# Nanobody interface with a Geminocystaceae AIG2-like protein

## The target surface

The surface covered by this nanobody is made largely of loops, bordered by helices and a short stretch of strand, and it mixes tyrosines and aliphatic side chains with charged groups. It belongs to a gamma-glutamylcyclotransferase AIG2-like domain-containing protein from Geminocystaceae. All structures and outcomes described here are computed predictions, with no measurements behind them.

Target sequence: MIRVFVYGTLKPGGKYYKIYCQGKTLREIECWTKGKLFALSVGYPAMVKGEDQVFGYLLSFASFKDVENLDKLEGYSGIPYSPSNEYDRVKIMVYDEANQPIEDAWAYFMTEQKVKTLNGVYLPSGQWNG

Starting nanobody sequence: QVQLVESGGGLVQAGGSLRLSCAASGRLFSRFVMGWYRQAPGKQRELVAAISRFGGTLYGDFVKGRFTISRGNAKNTVYLQMNSLSVEDTAVYYCAASPFPLAGFLDGGPFPEVYWGQGTQVTVSS

Backbone model:
């Protein structure tokens, strides 16, 4: 079982949820993680490291192959922080609505430099509604 | 509007090499994932290679080790170096561009906001 925190197009109801997630997860829970959220000019969000609450879902995948497909979607090479990555997949803690830690999960982060390159607009709410 | 113009196709003997080029119009090149698809007669269009705006690459499973995608941002051009060609590589090769991450190249279906070139024929003789 592989746990991934999603906050953008992979959320239930999001653009890529049906293709990459629907029918492939064992559990889906609303939660939040620490970060800082931006809307990118290209029409999807990115989270950078930070101390804001970023809201989304914890998705539990049964197959590692489904996570490999997410890595391809997110442009993650498998080498953390490679300059050629779109996003980097890193472990983080997720929290419930009572701010209690639930468990570690993978999440996709972008560097601040790449967010600037894509003309990111800060979302102080920590929620991306696209 | 993005326009994509392919070049470098042609006839080549099996075992040979070709280099395809795709020139992109406008200043959107740096914000696009670029790539190549191919379509042989009677077959579905399939991913050959894609390259992100940060240099990350993705290849179709059949390509491994033989083809190399690269991009020249100063010339708004993406290249496909094709080595060790075989008859099975005979197809029309299409340049493609998308503002999305590599996702626009993984879904296999018609992608919203994907721009296509007109294609260039590659024919590999035995």
């Amino acid at each position: 079982m592989i746990r991934v925190f999603v906050y953008g197009t992979l959320k239930p109801g999001g653009k890529y949820y049906k293709i990459y997630c629907q029918g492939k997860t064992l559990r889906e829970i609303e939660c939040w993680t620490k970060g800082k959220l931006f809307a990118l000019s290209v029409g999807y969000p990115a989270m950078v490291k930070g101390e804001d609450q970023v809201f989304g879902y914890l998705l539990s995948f049964a197959s590692f192959k489904d996570v490999e497909n997410l890595d391809k979607l997110e442009g993650y090479s498998g080498i953390p922080y490679s300059p050629s990555n779109e996003y980097d997949r890193v472990k983080i803690m997720v929290y419930d609505e009572a701010n209690q830690p639930i468990e570690d999960a993978w999440a996709y982060f972008m560097t601040e430099q790449k967010v600037k390159t894509l003309n990111g607009v800060y979302l102080p709410s920590g929620q991306w509604n696209g | 509007q993005v326009q994509l113009v392919e070049s470098g196709g042609g006839l080549v003997q099996a075992g040979g090499s070709l280099r395809l080029s795709c020139a992109a119009s406008g200043r959107l090149f740096s914000r696009f994932v670029m790539g190549w698809y191919r379509q042989a007669p009677g077959k579905q269009r399939e991913l050959v290679a894609a390259i992100s705006r940060f240099g990350g690459t993705l290849y179709g499973d059949f390509v491994k080790g033989r083809f190399t995608i690269s991009r020249g941002n100063a010339k708004n051009t993406v290249y496909l170096q094709m080595n060790s060609l075989s008859v099975e590589d005979t197809a029309v090769y299409y340049c493609a561009a998308s503002p999305f991450p590599l996702a626009g190249f993984l879904d296999g279906g018609p992608f919203p906001e994907v721009y296509w070139g007109q294609g260039t024929q590659v024919t590999v003789s035995s």

Residues are numbered sequentially along each chain, without an antibody numbering scheme. Every mutation is in the binder, and each trial is built on and compared with the current lead, the best design up to that point.

In the starting model, the binder's CDR2 loop lies against target S84 and E86, with additional contacts to target Y44, K72, K114 and L118. From CDR3, binder F100 and P101 rest on target Y44, while binder A103 meets target Y16 and L73.

## CDR contacts around target Y16, L73 and E86

Trial 1 makes the CDR3 mutation F111->D, and the variant ranks higher than the starting design. The phenylalanine has no stable partner on the target, whereas the aspartate forms a hydrogen bond with target Y16. Elsewhere, binder R31 gains a hydrogen bond to target S41, and binder F100 settles against target Y16. The benefit may come from these contacts or simply from replacing an unengaged aromatic ring with a small polar group. D111 is carried forward.

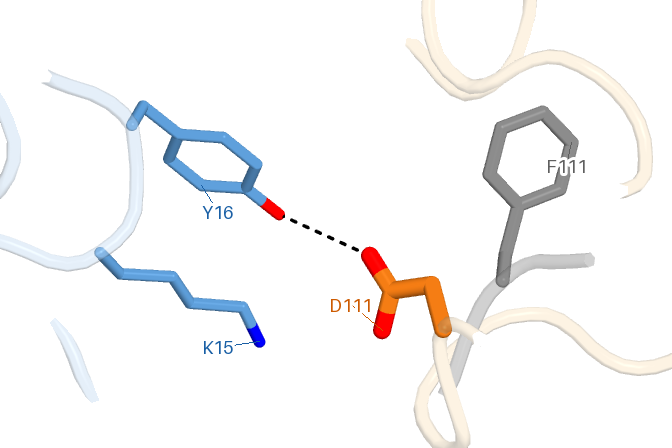
Binder F111->D near target K15 and Y16, with the old side chain in gray, the new one in orange and target residues in blue. Here and below, any dashes link polar atoms that lie close in one sampled model; the text follows the consensus of the predictions, so the two can differ.

Trial 2 combines F54->Q in CDR2 with L102->E in CDR3, and predicted affinity is far lower. In the current lead, binder F54 nestles among target S84, E86, K114 and L118, while binder L102 only grazes target K72 and L73. The variant cannot be placed reliably on the target, so its contacts are unknown. Both mutations exchange a hydrophobic side chain for a polar one, and this trial cannot divide the cost between them. Neither is kept.

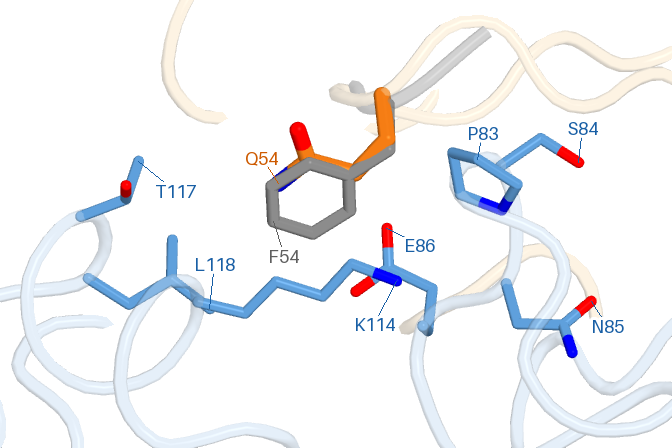
Binder F54->Q, laid onto the earlier design's pose, with target S84, E86, K114 and L118.

In trial 3, V33->N in CDR1 and R53->L in CDR2 together rank lower. Binder V33 has only marginal contact with target E86, but binder R53 forms a salt bridge with that glutamate and a hydrogen bond with target Y44. Leucine's side chain can supply neither interaction, which is a plausible cause of the decline. However, the variant's binding geometry is uncertain, and the mutation at position 33 may contribute. The current lead is unchanged.

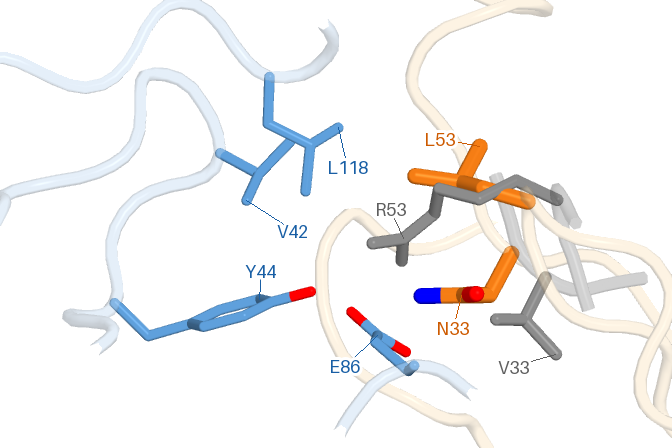
Binder R53->L and V33->N, shown with target V42, Y44, E86 and L118.

Trial 4 tests L102->E alone, which is computed to be strongly unfavorable. The leucine makes only light contact with target K72 and L73, yet the glutamate variant has no dependable docked arrangement. A nearby lysine evidently does not guarantee a useful salt bridge; the carboxylate may be costly to desolvate here, or may disturb CDR3. The mutation is discarded. Because it could account for trial 2 by itself, the effect of F54->Q remains unresolved.

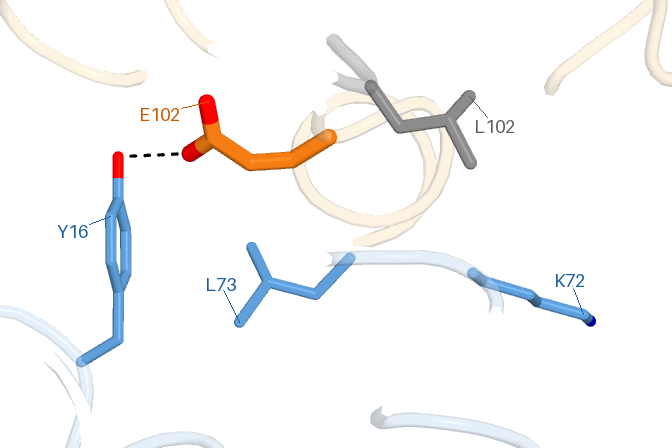
Binder L102->E beside target Y16, K72 and L73.

With D111->T in trial 5, predicted affinity is about the same. Threonine loses the hydrogen bond to target Y16 and finds no lasting contact of its own. Meanwhile, binder A103 gains contact with target Y16, and binder P101 loses contact with target E74. The aspartate's hydrogen bond therefore seems dispensable, suggesting that trial 1 may owe more to removal of the phenylalanine. The current lead keeps D111.

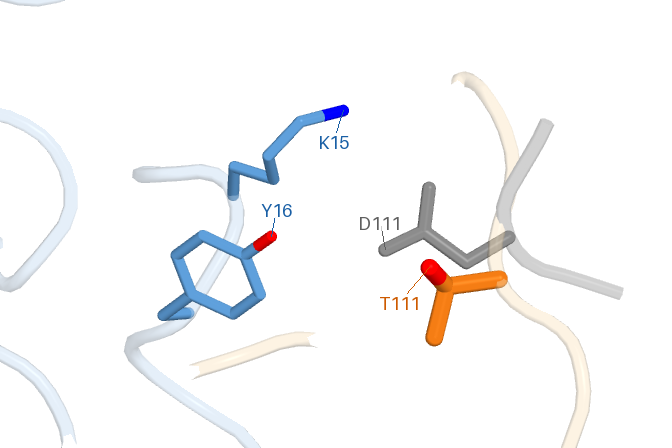
Binder D111->T next to target K15 and Y16.

## The target loops at V42 and S84

Trial 6 introduces G56->D in CDR2, making the design much less likely to bind, by the model. The glycine sits just within reach of target S84, and the aspartate variant yields no trustworthy complex. One possible explanation is that a negative charge fits poorly beside a target loop that presents backbone carbonyls and the acidic E86. The mutation is not retained.

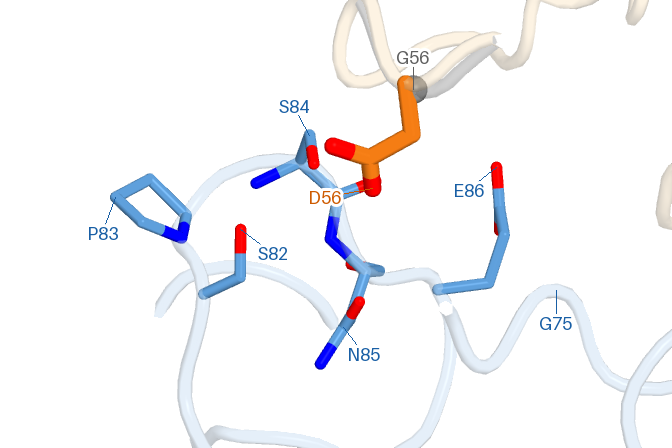
Binder G56->D, superimposed on the earlier design's pose, with target G75 and the stretch from S82 to E86.

The CDR3 mutation P99->L, in trial 7, is computed to be favorable. Proline only brushes target V42 and Y44, whereas leucine sits firmly against V42. Its longer, branched side chain probably provides better hydrophobic contact with the valine, although releasing proline's backbone constraint could also matter. Binder P101 loses its contact with target E74, apparently a tolerable change. L99 joins the current lead.

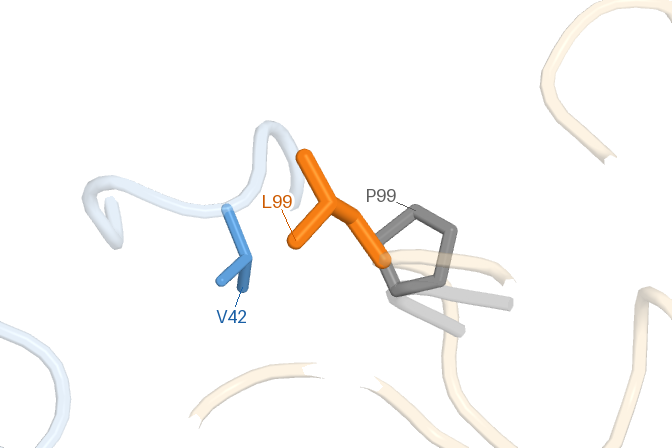
Binder P99->L alongside target V42.

Trial 8 pairs F54->K in CDR2 with P101->Y in CDR3, and the design ranks far lower. Before mutation, binder F54 lies against target S84, E86, K114 and L118, and binder P101 against target Y44; afterward, the model cannot position the nanobody with confidence. Lysine removes an aromatic surface and may bring positive charge near target K114, while tyrosine replaces a compact, rigid residue with a bulky one. Either could be responsible, and both are dropped.

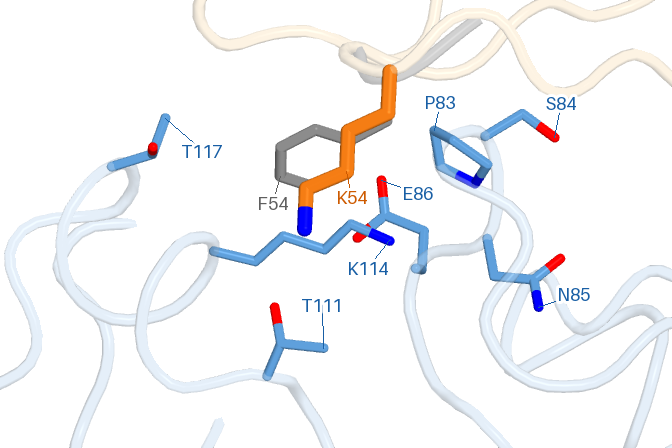
Binder F54->K, laid onto the earlier design's pose, among target residues including S84, E86, K114 and T117.

Predicted affinity is higher in trial 9, which combines G56->L in CDR2 with F105->L in CDR3. Where glycine scarcely reaches target S84, binder L56 spreads across target G75, S77 and S84. Binder position 105 has no persistent target contact with either side chain. The new packing makes L56 the likelier contributor, though the mutations are not tested separately. There is evidently room at position 56, which points to charge more than size as the difficulty in trial 6. Both leucines are carried forward.

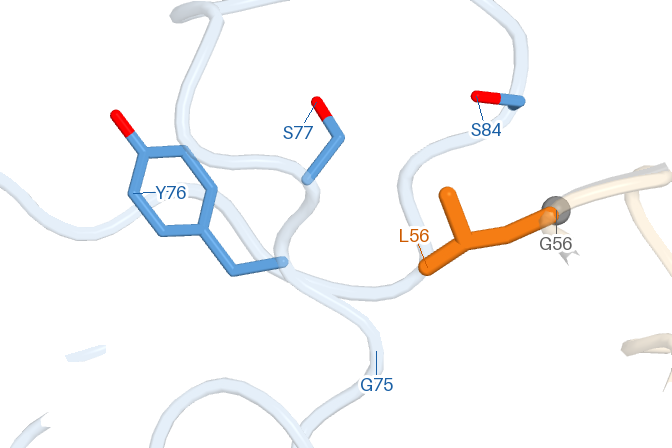
Binder G56->L with target G75, Y76, S77 and S84.

Trial 10, L56->M, ranks about level with the current lead. Methionine preserves the contacts with target G75, S77 and S84 and also reaches target Y76. The two nonpolar side chains are similar in size and appear to cover this patch about equally well, so the extra contact brings no evident advantage. L56 stays.

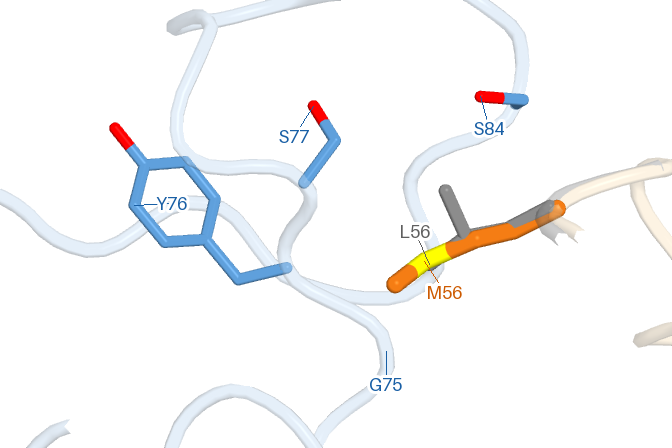
Binder L56->M beside target G75, Y76, S77 and S84.

## CDR3 and the target segment from K15 to Y20

In trial 11, the CDR3 mutations D107->N and E113->D make the design more likely to bind, by the model. Binder D107 only skims target I19 and Y20, whereas N107 makes a backbone-mediated hydrogen bond with Y20. The shorter binder D113 preserves the salt bridge to target K15 and also nestles against that lysine.

Other residues respond as well. Binder A103 gains a backbone hydrogen bond to target Y20 and a main-chain-to-main-chain bond with target L73, and binder R31 comes to rest on target V42. This pattern suggests a better-seated CDR3, but neither mutation can be credited individually. Both enter the current lead.

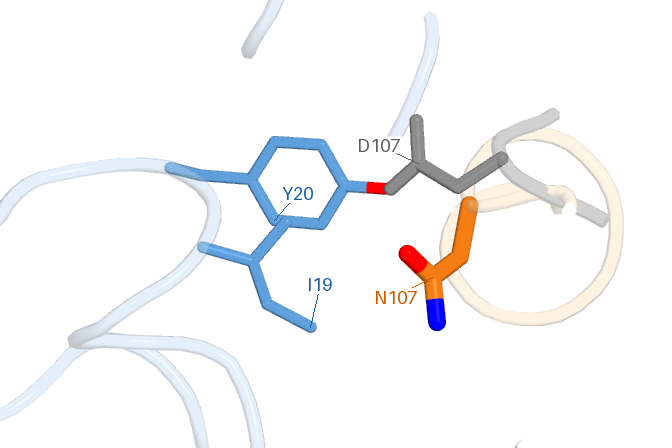
Binder D107->N near target I19 and Y20.

Trial 12 makes F100->L in CDR3, and predicted affinity is lower. The phenylalanine ring lies against target K15, Y16 and Y44, all of which leucine touches only faintly. Binder A103 also loses its backbone hydrogen bonds to target Y20 and L73. Hydrophobicity alone seems insufficient here: the broad, flat ring probably fills the space by the tyrosines and supports the adjoining loop. F100 is retained.

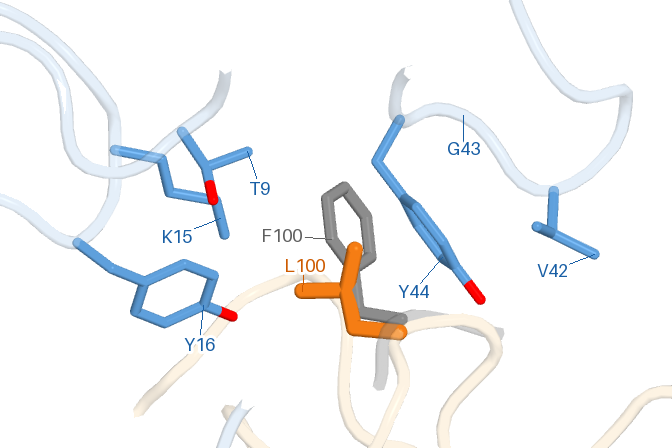
Binder F100->L among target T9, K15, Y16, V42, G43 and Y44.

G104->I, also in CDR3, is computed to be unfavorable in trial 13. Glycine has slight contact with target Y16, and the much larger isoleucine manages only glancing contact with target K15 and Y16. Its binder neighbor A103 loses both its packing against target Y16 and its backbone bonds to target Y20 and L73. A beta-branched residue may prevent the loop conformation that glycine allows. The current lead keeps G104.

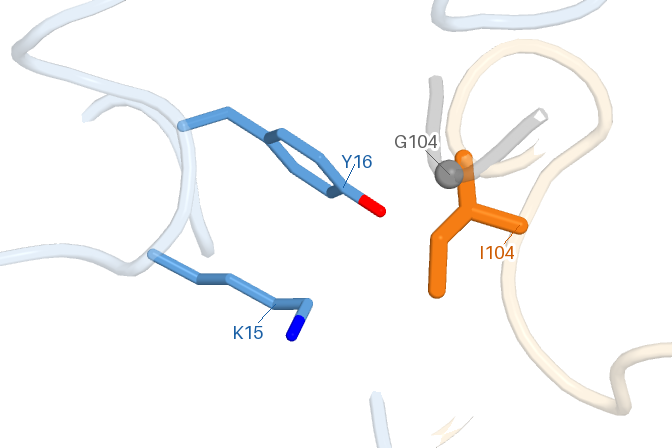
Binder G104->I next to target K15 and Y16.

Trial 14 changes adjacent CDR3 residues, F100->Y and P101->T, and ranks far lower. Both original residues rest on target Y44, with binder F100 also engaging target K15 and Y16. No reliable placement emerges for the variant. The added hydroxyl groups may be hard to bury, or the loss of proline may loosen the loop. Trial 8 also replaces P101, but neither trial isolates its role. The pair is set aside.

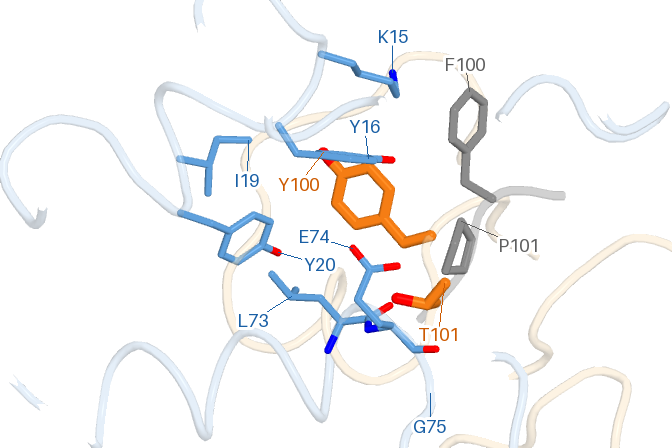
Binder P101->T and F100->Y, overlaid on the earlier design's pose, with target residues including K15, Y16, Y20 and L73.

## CDR contacts near target V42, Y44 and S84

Trial 15 places R31->L in CDR1, and the variant ranks higher. Arginine hydrogen-bonds to target S41 and leans on target V42; leucine keeps only the valine contact. Since no contact is gained, the contacts alone do not explain the improvement. Leucine may cover the valine without the cost of partly desolvating a long, charged side chain. L31 is carried forward.

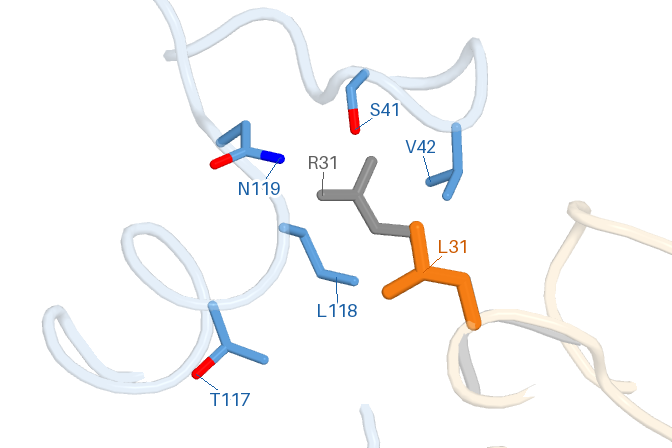
Binder R31->L with target S41, V42, T117, L118 and N119.

Trial 16 applies F100->L to the current lead, now containing L31, and the result is less likely to bind, by the model. Leucine holds on to target K15 but gives up the ring's packing with target Y16 and Y44. Binder A103 again loses its backbone bonds to target Y20 and L73, and binder L106 loses contact with target L73. The agreement with trial 12 supports a role for F100 in organizing CDR3, and the phenylalanine stays.

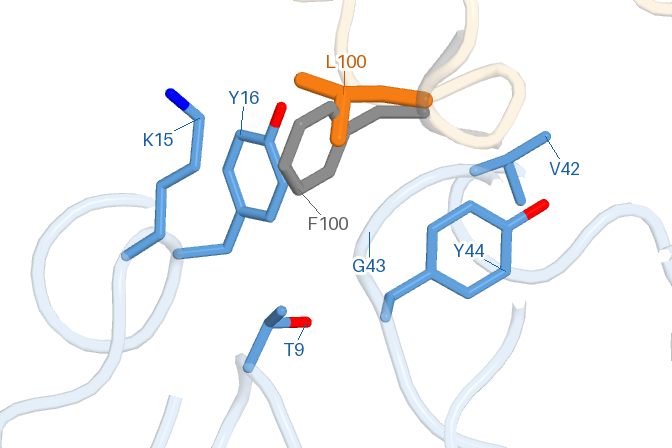
Binder F100->L, shown with target residues including K15, Y16 and Y44.

In trial 17, the CDR2 mutations S52->T and L56->Q give lower predicted affinity. Threonine, like serine, is only in marginal contact with target S84, and glutamine meets the same target G75, S77 and S84 as leucine. Binder L102 even gains packing and a main-chain hydrogen bond with target L73, so the contacts do not account for the decline. Partial burial of the polar amide or crowding by threonine's methyl group might contribute. Neither mutation is adopted.

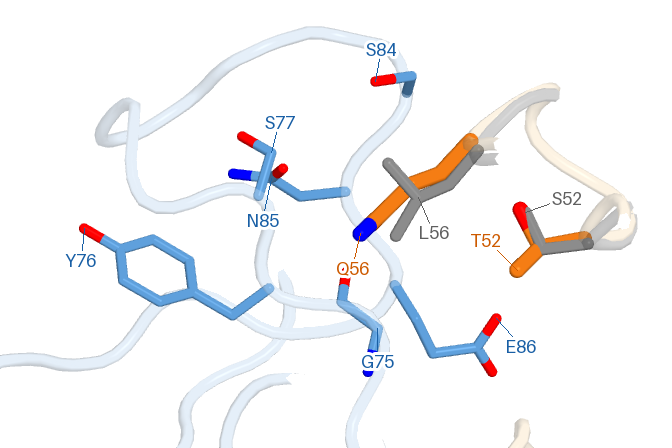
Binder L56->Q and S52->T near target G75, Y76, S77, S84, N85 and E86.

## The interface as a whole

The best design overall is the one from trial 15. It carries R31->L, G56->L, P99->L, F105->L, D107->N, F111->D and E113->D, ranks far higher than the starting nanobody, and has a confidently predicted interface.

Final nanobody sequence: QVQLVESGGGLVQAGGSLRLSCAASGRLFSLFVMGWYRQAPGKQRELVAAISRFGLTLYGDFVKGRFTISRGNAKNTVYLQMNSLSVEDTAVYYCAASLFPLAGLLNGGPDPDVYWGQGTQVTVSS

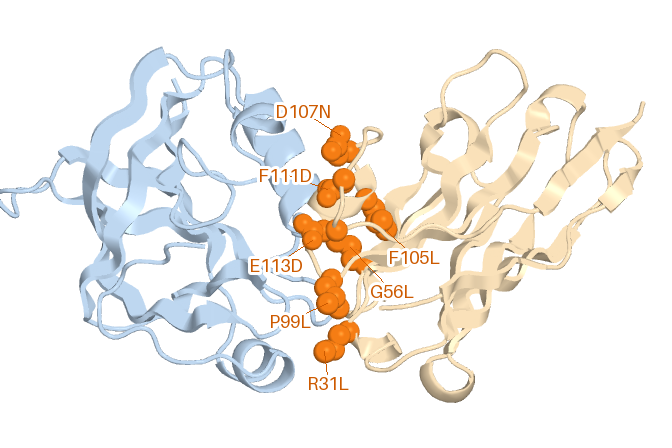
The whole final complex, with the target in pale blue, the binder in pale orange and side chains that differ from the start as orange spheres.

The predictions favor a CDR3 that fits closely against the target's tyrosines. Binder F100 provides an aromatic face for target K15, Y16 and Y44, with binder P101 beside it on Y44. Small residues at binder positions 103 and 104 appear to allow backbone hydrogen bonding with target Y20 and L73, while binder L106 covers target K72 and L73 and binder N107 meets target I19 and Y20. Binder D111 and D113 both pair with target K15, although threonine serves about as well at position 111.

Around this center, the model prefers aliphatic side chains: leucines at binder positions 31 and 99 against target V42, and leucine or methionine at position 56 against target G75, S77 and S84. The best design also retains binder R53 for target Y44 and E86, binder F54 for the patch around target K114 and L118, and binder L58 for target K72, though none of these is mutated on its own.

The predictions argue against acidic side chains at binder positions 56 and 102, leucine at 100 and a bulky branched residue at 104. Paired mutations that remove binder R53, F54 or P101 are also computed to be unfavorable. Even positions with little direct contact need care, because the modelled fit to this target appears to depend on loop shape as well as side-chain chemistry.